# Nanobody variants against a eukaryotic acylphosphatase

Target, acylphosphatase: MQPASLPYQHITFEVFGRVQGVFFRKHTQRRAAELGLVGWVRNAEHGSVQGEAQGARDAIEAMKIWLRTKGSPKSRIDRCDIIDMPPTQQLSFDAFEVVK

Starting nanobody, numbered sequentially like the target: QVQLVESGGGSVQAGGSLRLSCAASGRTFIIRVMAWFRQAPGKERENVAVIDFSDGSTYYAESVKGRFTISRDNAKNTVYLQMNSLKPEDTAVYYCAALIIGLGPGGGPGLTHYWGQGTQVTVSS

Backbone model:
């Protein structure tokens, strides 16, 4: 049985809509850093924005809301696919980075 | 392209069991995880169970812990969801999802989310 109190939550996400060319990745990095999350975000070839995030439960929940409803000022979020990965005891990343 | 095909859905009485299957097929691909989601009428889609193909670790939604088990067939790109002690609240369309490993232009991580068509599970009281 997996304990409910593992230290770090882990998600993957993919955001669809008007999300490229609107500074979405920069704002994602900024929001993740504000929340103390680590991970990455990139533009996908087919026009979506995708990535991963790890961190405290409350921070991950806030990030999910931001990814689903807010995004960058000029963005339009049409759909956000999020998978809750198994929790982790060790962070897999040093910071939250925009990647290519 | 990767296609995900669910099977095994149907109707059962409360307390019964069902086993769902999801097979991934298509061009050469590497699966990072496979997952089951569900969506009941009027509700948001819920992440039910996840299995990480790299180490076999799992995630379960609190509402299904102890009743549902996700497993995989290592020889096939197939996962199963064994659903025991079913309740009317488990009634939903169940979707299979997969994360496929890819690389970004600079060699960094890239993930692609794929979804199946869904299979109906109905639990009557």
């Amino acid at each position: 049985m997996q304990p409910a109190s593992l230290p770090y939550q882990h998600i993957t996400f993919e955001v669809f809509g008007r999300v490229q060319g609107v500074f979405f990745r920069k704002h994602t990095q900024r929001r993740a850093a504000e929340l103390g999350l680590v991970g990455w975000v990139r533009n996908a070839e087919h026009g979506s924005v995708q990535g991963e995030a790890q961190g405290a439960r409350d921070a991950i929940e806030a990030m999910k809301i931001w990814l689903r409803t807010k995004g960058s000022p000029k963005s339009r979020i049409d759909r956000c696919d999020i998978i809750d990965m198994p929790p982790t005891q060790q962070l897999s990343f040093d910071a939250f980075e925009v990647v290519k | 392209q990767v296609q995900l095909v669910e099977s095994g859905g149907g109707s059962v009485q409360a307390g019964g069991s069902l086993r769902l299957s999801c097979a991934a097929s298509g061009r050469t691909f590497i699966i990072r995880v496979m997952a089951w989601f569900r969506q009941a009428p009027g509700k948001e889609r819920e992440n039910v169970a996840v299995i990480d193909f790299s180490d076999g670790s799992t995630y379960y939604a609190e509402s299904v812990k102890g009743r549902f088990t996700i497993s995989r067939d290592n020889a096939k790109n197939t996962v199963y969801l064994q659903m025991n002690s079913l309740k009317p609240e488990d009634t939903a369309v169940y979707y299979c999802a997969a994360l496929i490993i890819g690389l970004g232009p600079g060699g960094g991580p890239g993930l692609t989310h794929y979804w199946g068509q869904g299979t109906q599970v109905t639990v009557s009281s």

All structures and binding changes described here are computational predictions, and none comes from a laboratory measurement.

Trial 1. L99R, in CDR3 of the binder, is predicted to diminish binding sharply. The leucine rests against T12 on a target strand. Arginine keeps that contact and adds hydrogen bonds to T12 and the backbone of target F13. Confining a long, charged side chain here probably costs more than those bonds return, and the starting nanobody remains the best design so far.

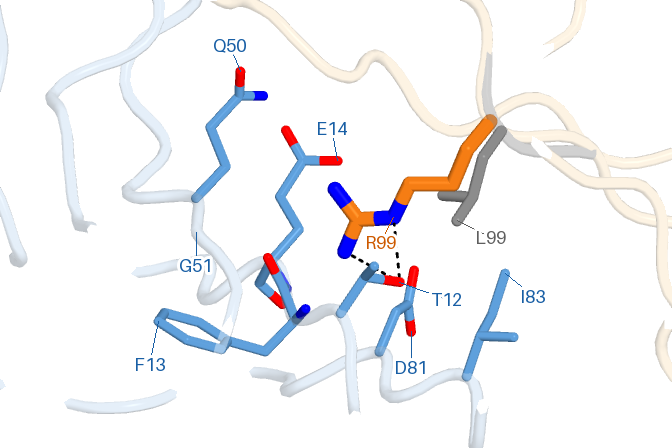
Binder replacement L99R near target T12 and F13, with the old side chain in gray, the new one in orange and target residues in blue. Each close-up shows one of several predicted models, with close polar atoms joined by dashes; the text counts only contacts that most of the models share.

Trial 2. L111I, also in CDR3, leaves the ranking about the same. Leucine lies against target strand residues W40 and E52, whereas isoleucine meets T12, W40 and Q50. Both form a hydrogen bond to Q50 through their backbone. Keeping this bond and a hydrophobic group beside W40 may explain the tolerance, but the replacement is not adopted.

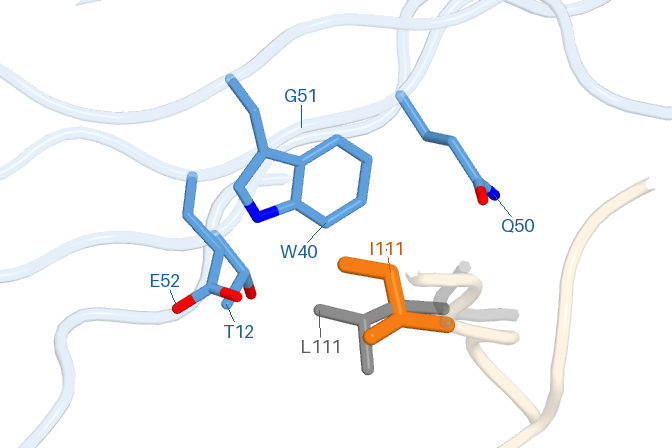
Binder replacement L111I among target T12, W40, Q50 and E52.

Trial 3. S57A, in CDR2, is predicted to be harmless but brings no gain, and it is not kept. Alanine touches the target's loop residue P86 just as serine does, which suggests that the hydroxyl is dispensable. Binder R32 and N47 pick up contacts with target M85 and D84, respectively, without changing the outcome.

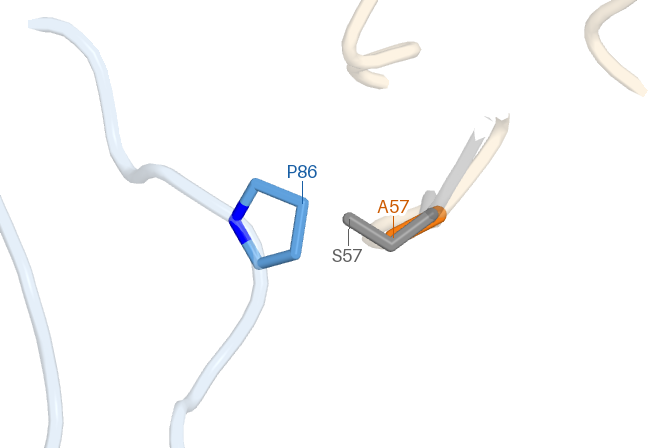
Binder replacement S57A beside target P86.

Trial 4. Y59L, in CDR2, ranks lower than the best design so far. Tyrosine lies against target D84, while leucine only grazes the stretch from D84 to P86, and the binder shifts on the target. Despite new contacts with target I82 and M85, the salt bridge from binder R32 to target E52 disappears, as do the contacts of binder S57 with P86 and binder L111 with W40. The shorter side chain may lack the reach to steady this edge of the interface.

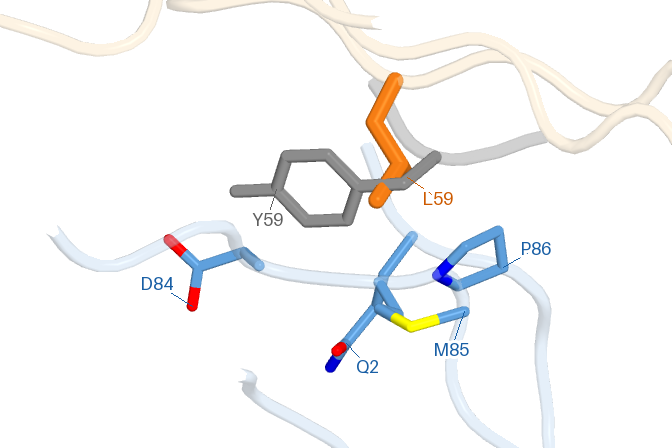
Binder replacement Y59L with target D84, M85 and P86.

Trial 5. S57T+L99I+G110I+L111I, one replacement in CDR2 and three in CDR3, has a neutral predicted effect. On the binder, T57 still touches target P86, I99 reaches target I83 as well as T12, and I110 leans on target R42, which glycine only brushed. Binder I111 retains W40 and the backbone bond to Q50, while R32 trades its salt bridge for contact with target M85. Gains and losses may cancel, and the set is not carried forward.

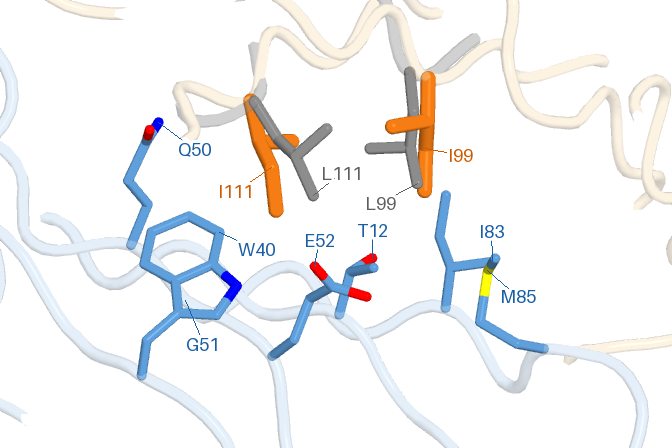
Binder replacements L111I and L99I with target T12, W40, Q50 and I83.

Trial 6. I100D, in CDR3, is predicted to boost binding and gives a new best design so far. Neither isoleucine nor aspartate makes a lasting contact with the target, so the effect is presumably indirect, perhaps through the shape or solvent exposure of the loop. Binder L111 moves from target E52 toward Q50 and G51. The salt bridge between binder R32 and target E52 is lost, so a better ranking does not require it.

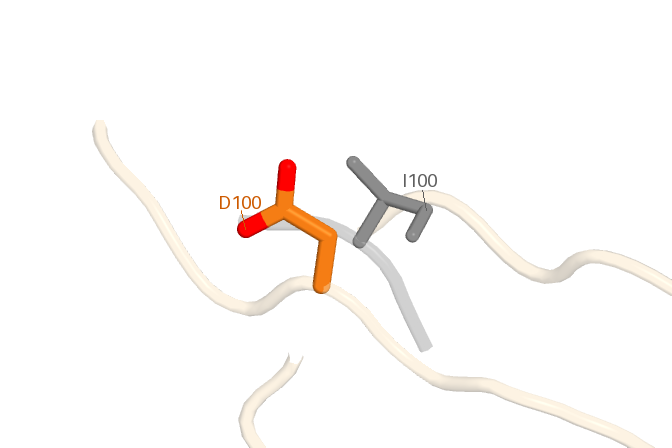
Binder replacement I100D, with no target residue close enough to be drawn.

Trial 7. R32E+S57F+G104V+G106V, spread over all three CDRs, is expected to hurt binding severely. Beforehand, binder S57 sits against target P86, while R32, G104 and G106 lightly touch target M85, R42 and K100, respectively. The variant cannot be placed reliably on the target, so its contacts are unknown. Charge reversal, added bulk and the loss of flexible glycines are all possible causes that this trial cannot separate.

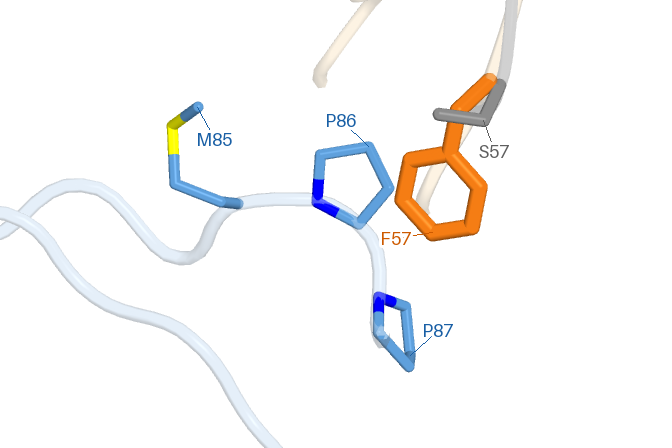
Binder replacement S57F near target M85, P86 and P87, with the variant laid onto the earlier design's pose.

Trial 8. The predicted effect of P109L, in CDR3, is negative. Proline rests against target W40, whereas leucine leaves it and only skims R42. A proline ring fits well against an aromatic side chain and also restrains the backbone, so the replacement may sacrifice both fit and loop shape.

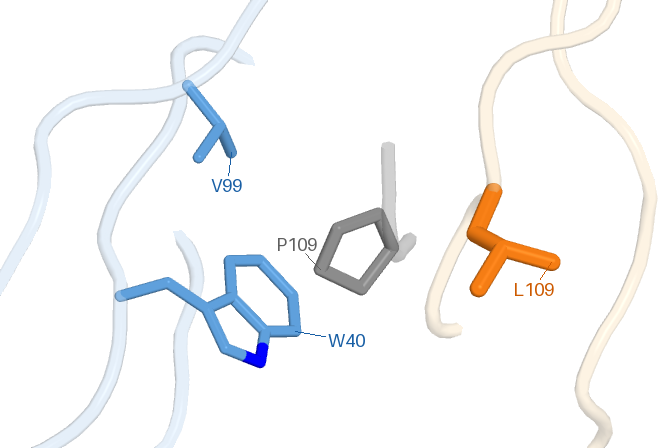
Binder replacement P109L with target W40 and V99.

Trial 9. V33A, in CDR1, ranks higher and joins I100D in the best design so far. Alanine keeps the contact that valine makes with the target's loop residue M85. Binder R32 and D52 now also reach M85, and binder Y59 reaches target P86. The smaller side chain appears to let this loop settle closer to CDR1 and CDR2.

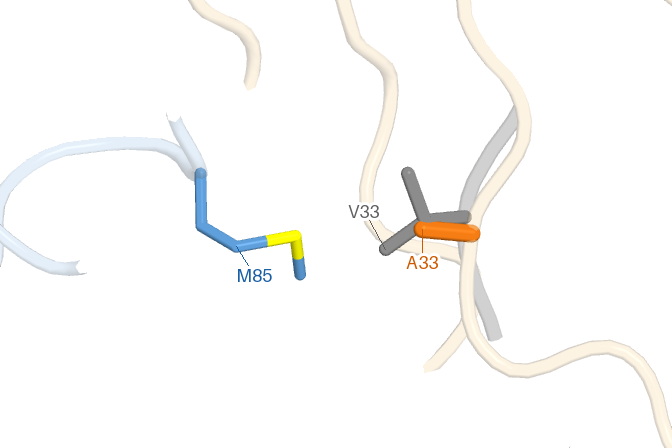
Binder replacement V33A beside target M85.

Trial 10. R32I, in CDR1, is predicted to be very harmful. Arginine lies along target M85, but isoleucine makes no persistent contact with the target. Farther away, binder H113 loses contacts with target T12 and F13 and its backbone hydrogen bond to E14. The salt bridge is already absent before this replacement, so arginine's value more likely lies in its reach or in how it positions the neighboring loops.

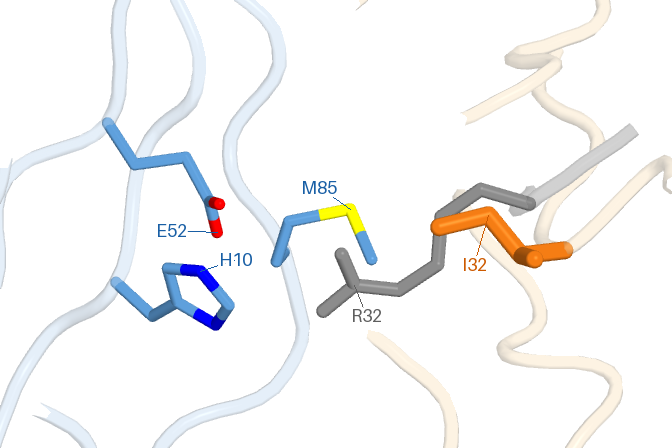
Binder replacement R32I with target H10, E52 and M85.

Trial 11. Y59L+T112I, in CDR2 and CDR3, ranks far lower. Binder L59 retains tyrosine's contacts with target D84 and P86, but I112 gives up threonine's contact with target H46 and only brushes Q50. A hydrogen bond from binder framework residue N47 to target D84 is lost, along with the contact between binder L111 and target G51. Y59L was unfavorable alone in trial 4 and may contribute again, but the share due to T112I is unknown.

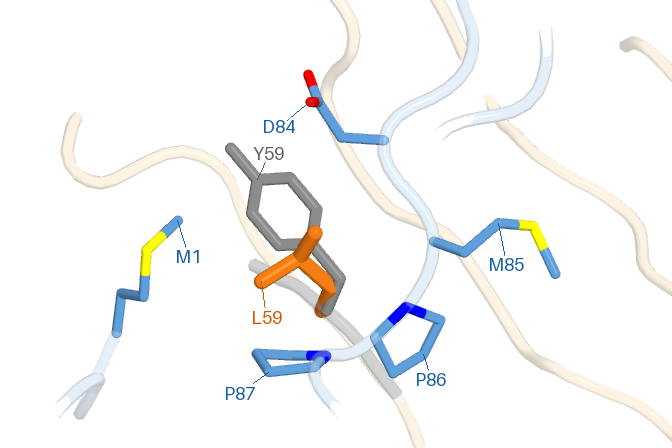
Binder replacement Y59L beside target D84, M85, P86 and P87.

Trial 12. I101L+G110S, both in CDR3, is predicted to be helpful, and both replacements enter the best design so far. Binder position 101 has no consistent target contact with either side chain. At binder position 110, serine sits against target R42, where glycine only grazed R42 and Q50, although binder P109 loses a backbone hydrogen bond to R42. The serine contact is a plausible source of the gain, but an indirect effect of L101 cannot be excluded.

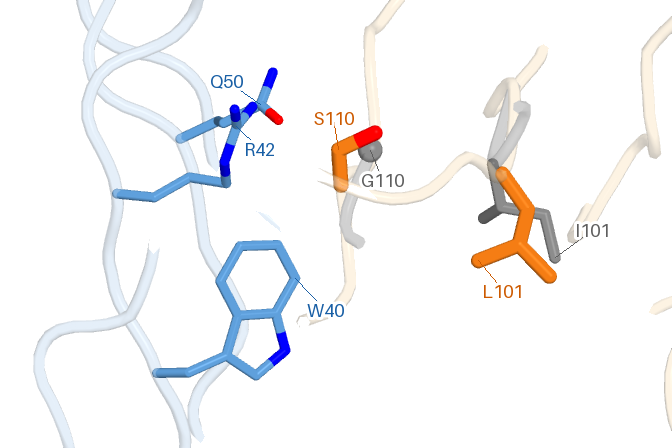
Binder replacements G110S and I101L, with target W40, R42 and Q50.

Trial 13. F29S+G104T, in CDR1 and CDR3, is expected neither to help nor to hurt, and is not adopted. Binder position 29 stays clear of the target, while T104 turns glycine's glancing approach to target R42 and K100 into firmer contact with R42. Binder F37 gains target I82 and binder P109 gains target V99, but N47 loses a hydrogen bond to target D84. The added contacts do not translate into a higher ranking.

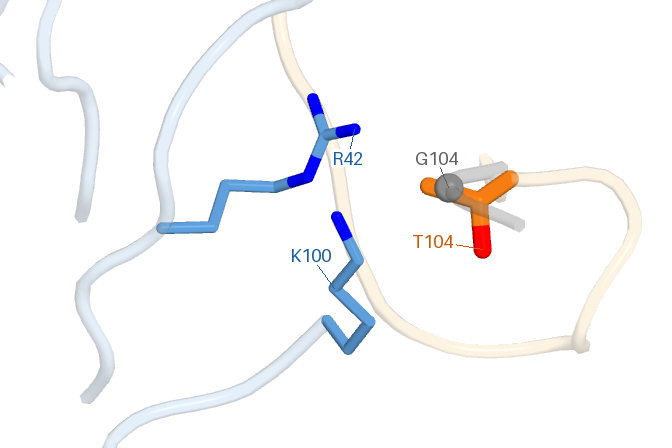
Binder replacement G104T with target R42 and K100.

Trial 14. A33V+F53L+S54I+S110G, involving all three CDRs, is predicted to diminish binding. Binder positions 53 and 54 do not engage the target before or after. Binder V33 still touches target M85, but R32 and D52 lose it, reversing gains seen in trial 9. Binder G110 only skims target R42, which serine contacted well, although P105 now meets that residue. The two reversions are the likeliest causes, but neither is isolated here.

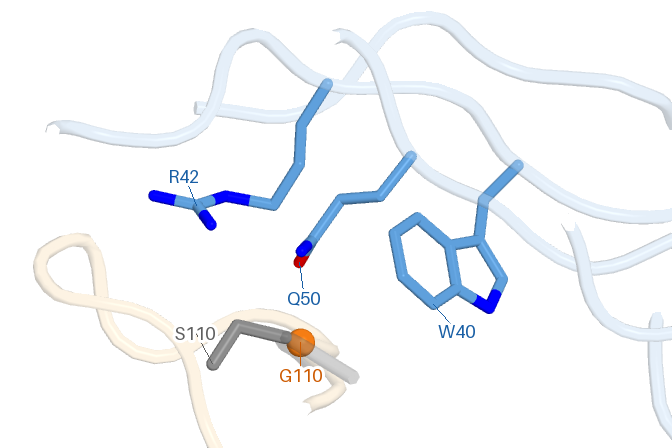
Binder replacement S110G with target W40, R42 and Q50.

Trial 15. G104A+G106T+P109V+L111S, all in CDR3, ranks lower. Binder positions 104 and 106 remain on the fringe of target R42 and K100, and V109 keeps proline's contact with target W40. Binder S111 retains W40 and the bond to Q50, but exchanges leucine's contacts with target T12 and E52 for hydrogen bonds to the backbone of F13 and G51. Binder R32 and S110 lose target M85 and R42, respectively. The polar bonds may be poor compensation for lost hydrophobic bulk, though the other replacements could also be responsible.

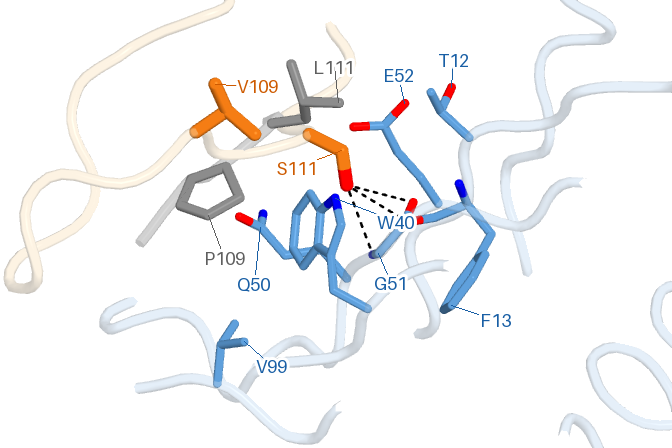
Binder replacements L111S and P109V with target T12, F13, W40, Q50 and G51.

Trial 16. H113I, in CDR3, makes essentially no predicted difference and is not kept. Histidine forms hydrogen bonds to target T12 and E14 and touches F13, D81 and I83, whereas isoleucine contacts only I83. Elsewhere, binder P109 gains target V99 and N47 loses a hydrogen bond to target D84. The contacts do not explain the unchanged ranking, which suggests that histidine's extensive network provides little net benefit.

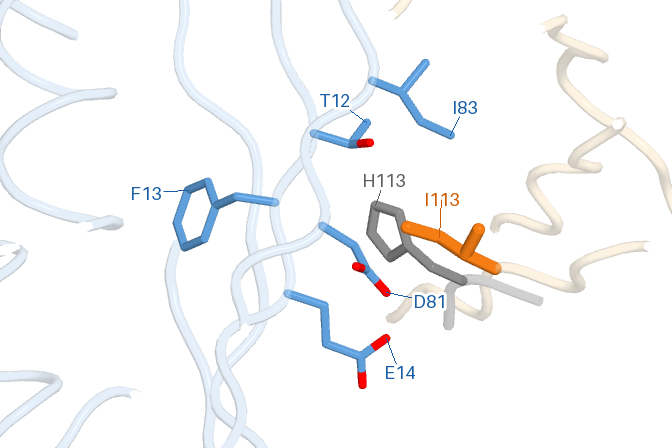
Binder replacement H113I with target T12, F13, E14, D81 and I83.

Trial 17. Y59S+L111P, in CDR2 and CDR3, has a strongly negative predicted effect. Binder S59 keeps target P86 but loses D84. Binder P111 touches only target W40 and, having no amide hydrogen, cannot donate a backbone hydrogen bond, and the bond to Q50 is gone. Its neighbors P109 and S110 lose target W40 and R42, while binder V50 slides from target I83 to P86. Disruption of this CDR3 segment is a likely cause, though the shortened residue 59 may add to it.

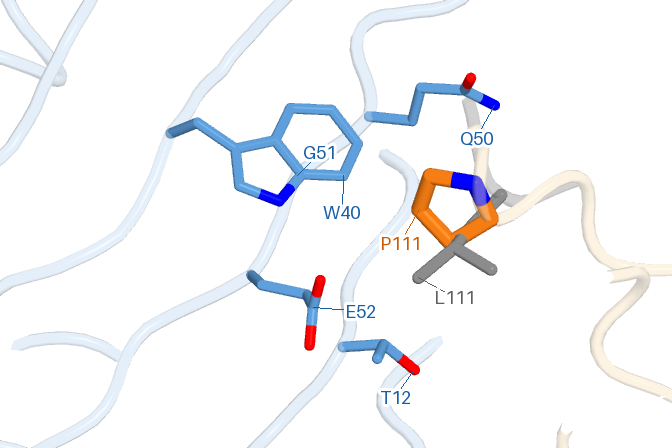
Binder replacement L111P with target T12, W40, Q50 and E52.

Trial 18. L111I, now made in a CDR3 carrying D100, L101 and S110, is expected to hurt. Isoleucine keeps target W40 and the backbone bond to Q50, but loses leucine's contacts with T12 and E52. Binder H113 also loses contact with target T12, and N47 loses a hydrogen bond to target D84. The same replacement was neutral in trial 2, where it did reach T12, so the fit of its branched side chain seems to depend on the surrounding residues.

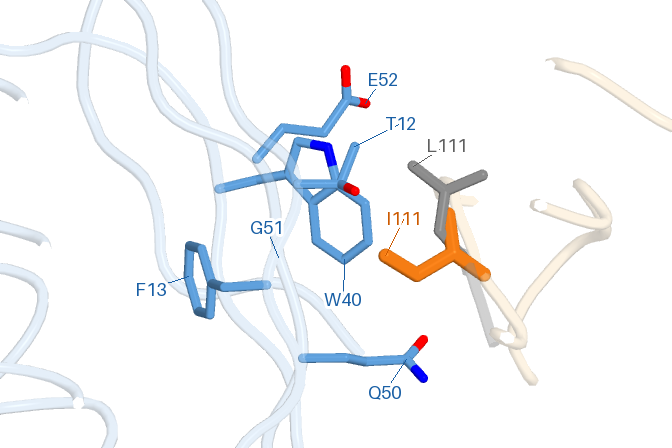
Binder replacement L111I with target T12, W40, Q50 and E52.

Trial 19. M34I+Y59R+G104T+H113I, spanning all three CDRs, is predicted to boost binding, and all four replacements are kept. Binder position 34 stays out of the interface, T104 rests against target R42, and I113 only grazes target E14 and I83, giving up histidine's hydrogen bonds. Binder R59 keeps tyrosine's contacts with target D84 and P86, adds M85, and forms hydrogen bonds to target Q9 and the M85 backbone, despite lying near the like charge of R57 on a target helix. Binder A35, F37 and N47 gain contacts with target I82 or I83, while N47 and W115 lose hydrogen bonds to target D84 and D81. H113I was neutral alone, as was G104T with F29S, so Y59R is a plausible contributor, but no variant isolates it.

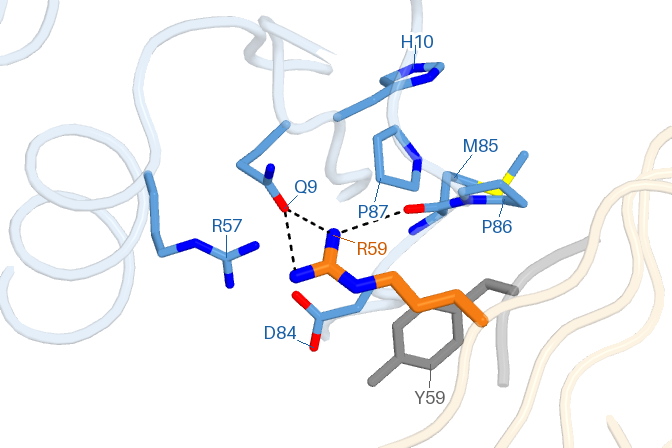
Binder replacement Y59R with target Q9, R57, D84, M85 and P86.

The design from trial 19 is the best overall. It carries V33A+M34I+Y59R+I100D+I101L+G104T+G110S+H113I, ranks far higher than the starting nanobody and has a confidently predicted interface.

Final nanobody: QVQLVESGGGSVQAGGSLRLSCAASGRTFIIRAIAWFRQAPGKERENVAVIDFSDGSTRYAESVKGRFTISRDNAKNTVYLQMNSLKPEDTAVYYCAALDLGLTPGGGPSLTIYWGQGTQVTVSS

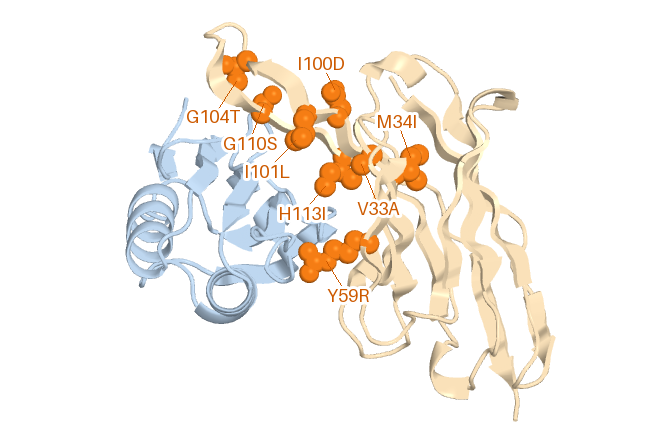
The final complex, with the target in pale blue, the binder in pale orange and side chains that differ from the start as orange spheres.

Against this target, the predictions favor close, largely nonpolar contact with two patches. The first is the strand and loop from target I82 to P86, covered by CDR1, CDR2 and binder framework residues F37 and N47. Target M85 is best accommodated by a small alanine at binder position 33, next to a retained R32. Binder position 59 favors a long side chain with hydrogen-bonding ability, tyrosine or arginine, while position 57 tolerates small residues beside target P86.

The second patch is the strand surface around target T12, W40, R42 and Q50, covered by CDR3. Here the predictions favor an uncharged, hydrophobic residue at binder position 99, proline at 109 against W40, and leucine at 111 with its backbone bonded to Q50. Serine at 110 and threonine at 104 fit beside target R42, although neither is shown to help alone. Aspartate is preferred to isoleucine at binder position 100, away from the target, and position 113 does not need histidine.

The replacements to avoid on their own evidence are R32I, Y59L, L99R, P109L and, in the later background, L111I. Serine or proline at binder position 111 and serine at 59 occur only in combinations that rank lower. Additional hydrogen bonds are not a dependable route to better predicted binding, and the starting salt bridge to target E52 need not be preserved.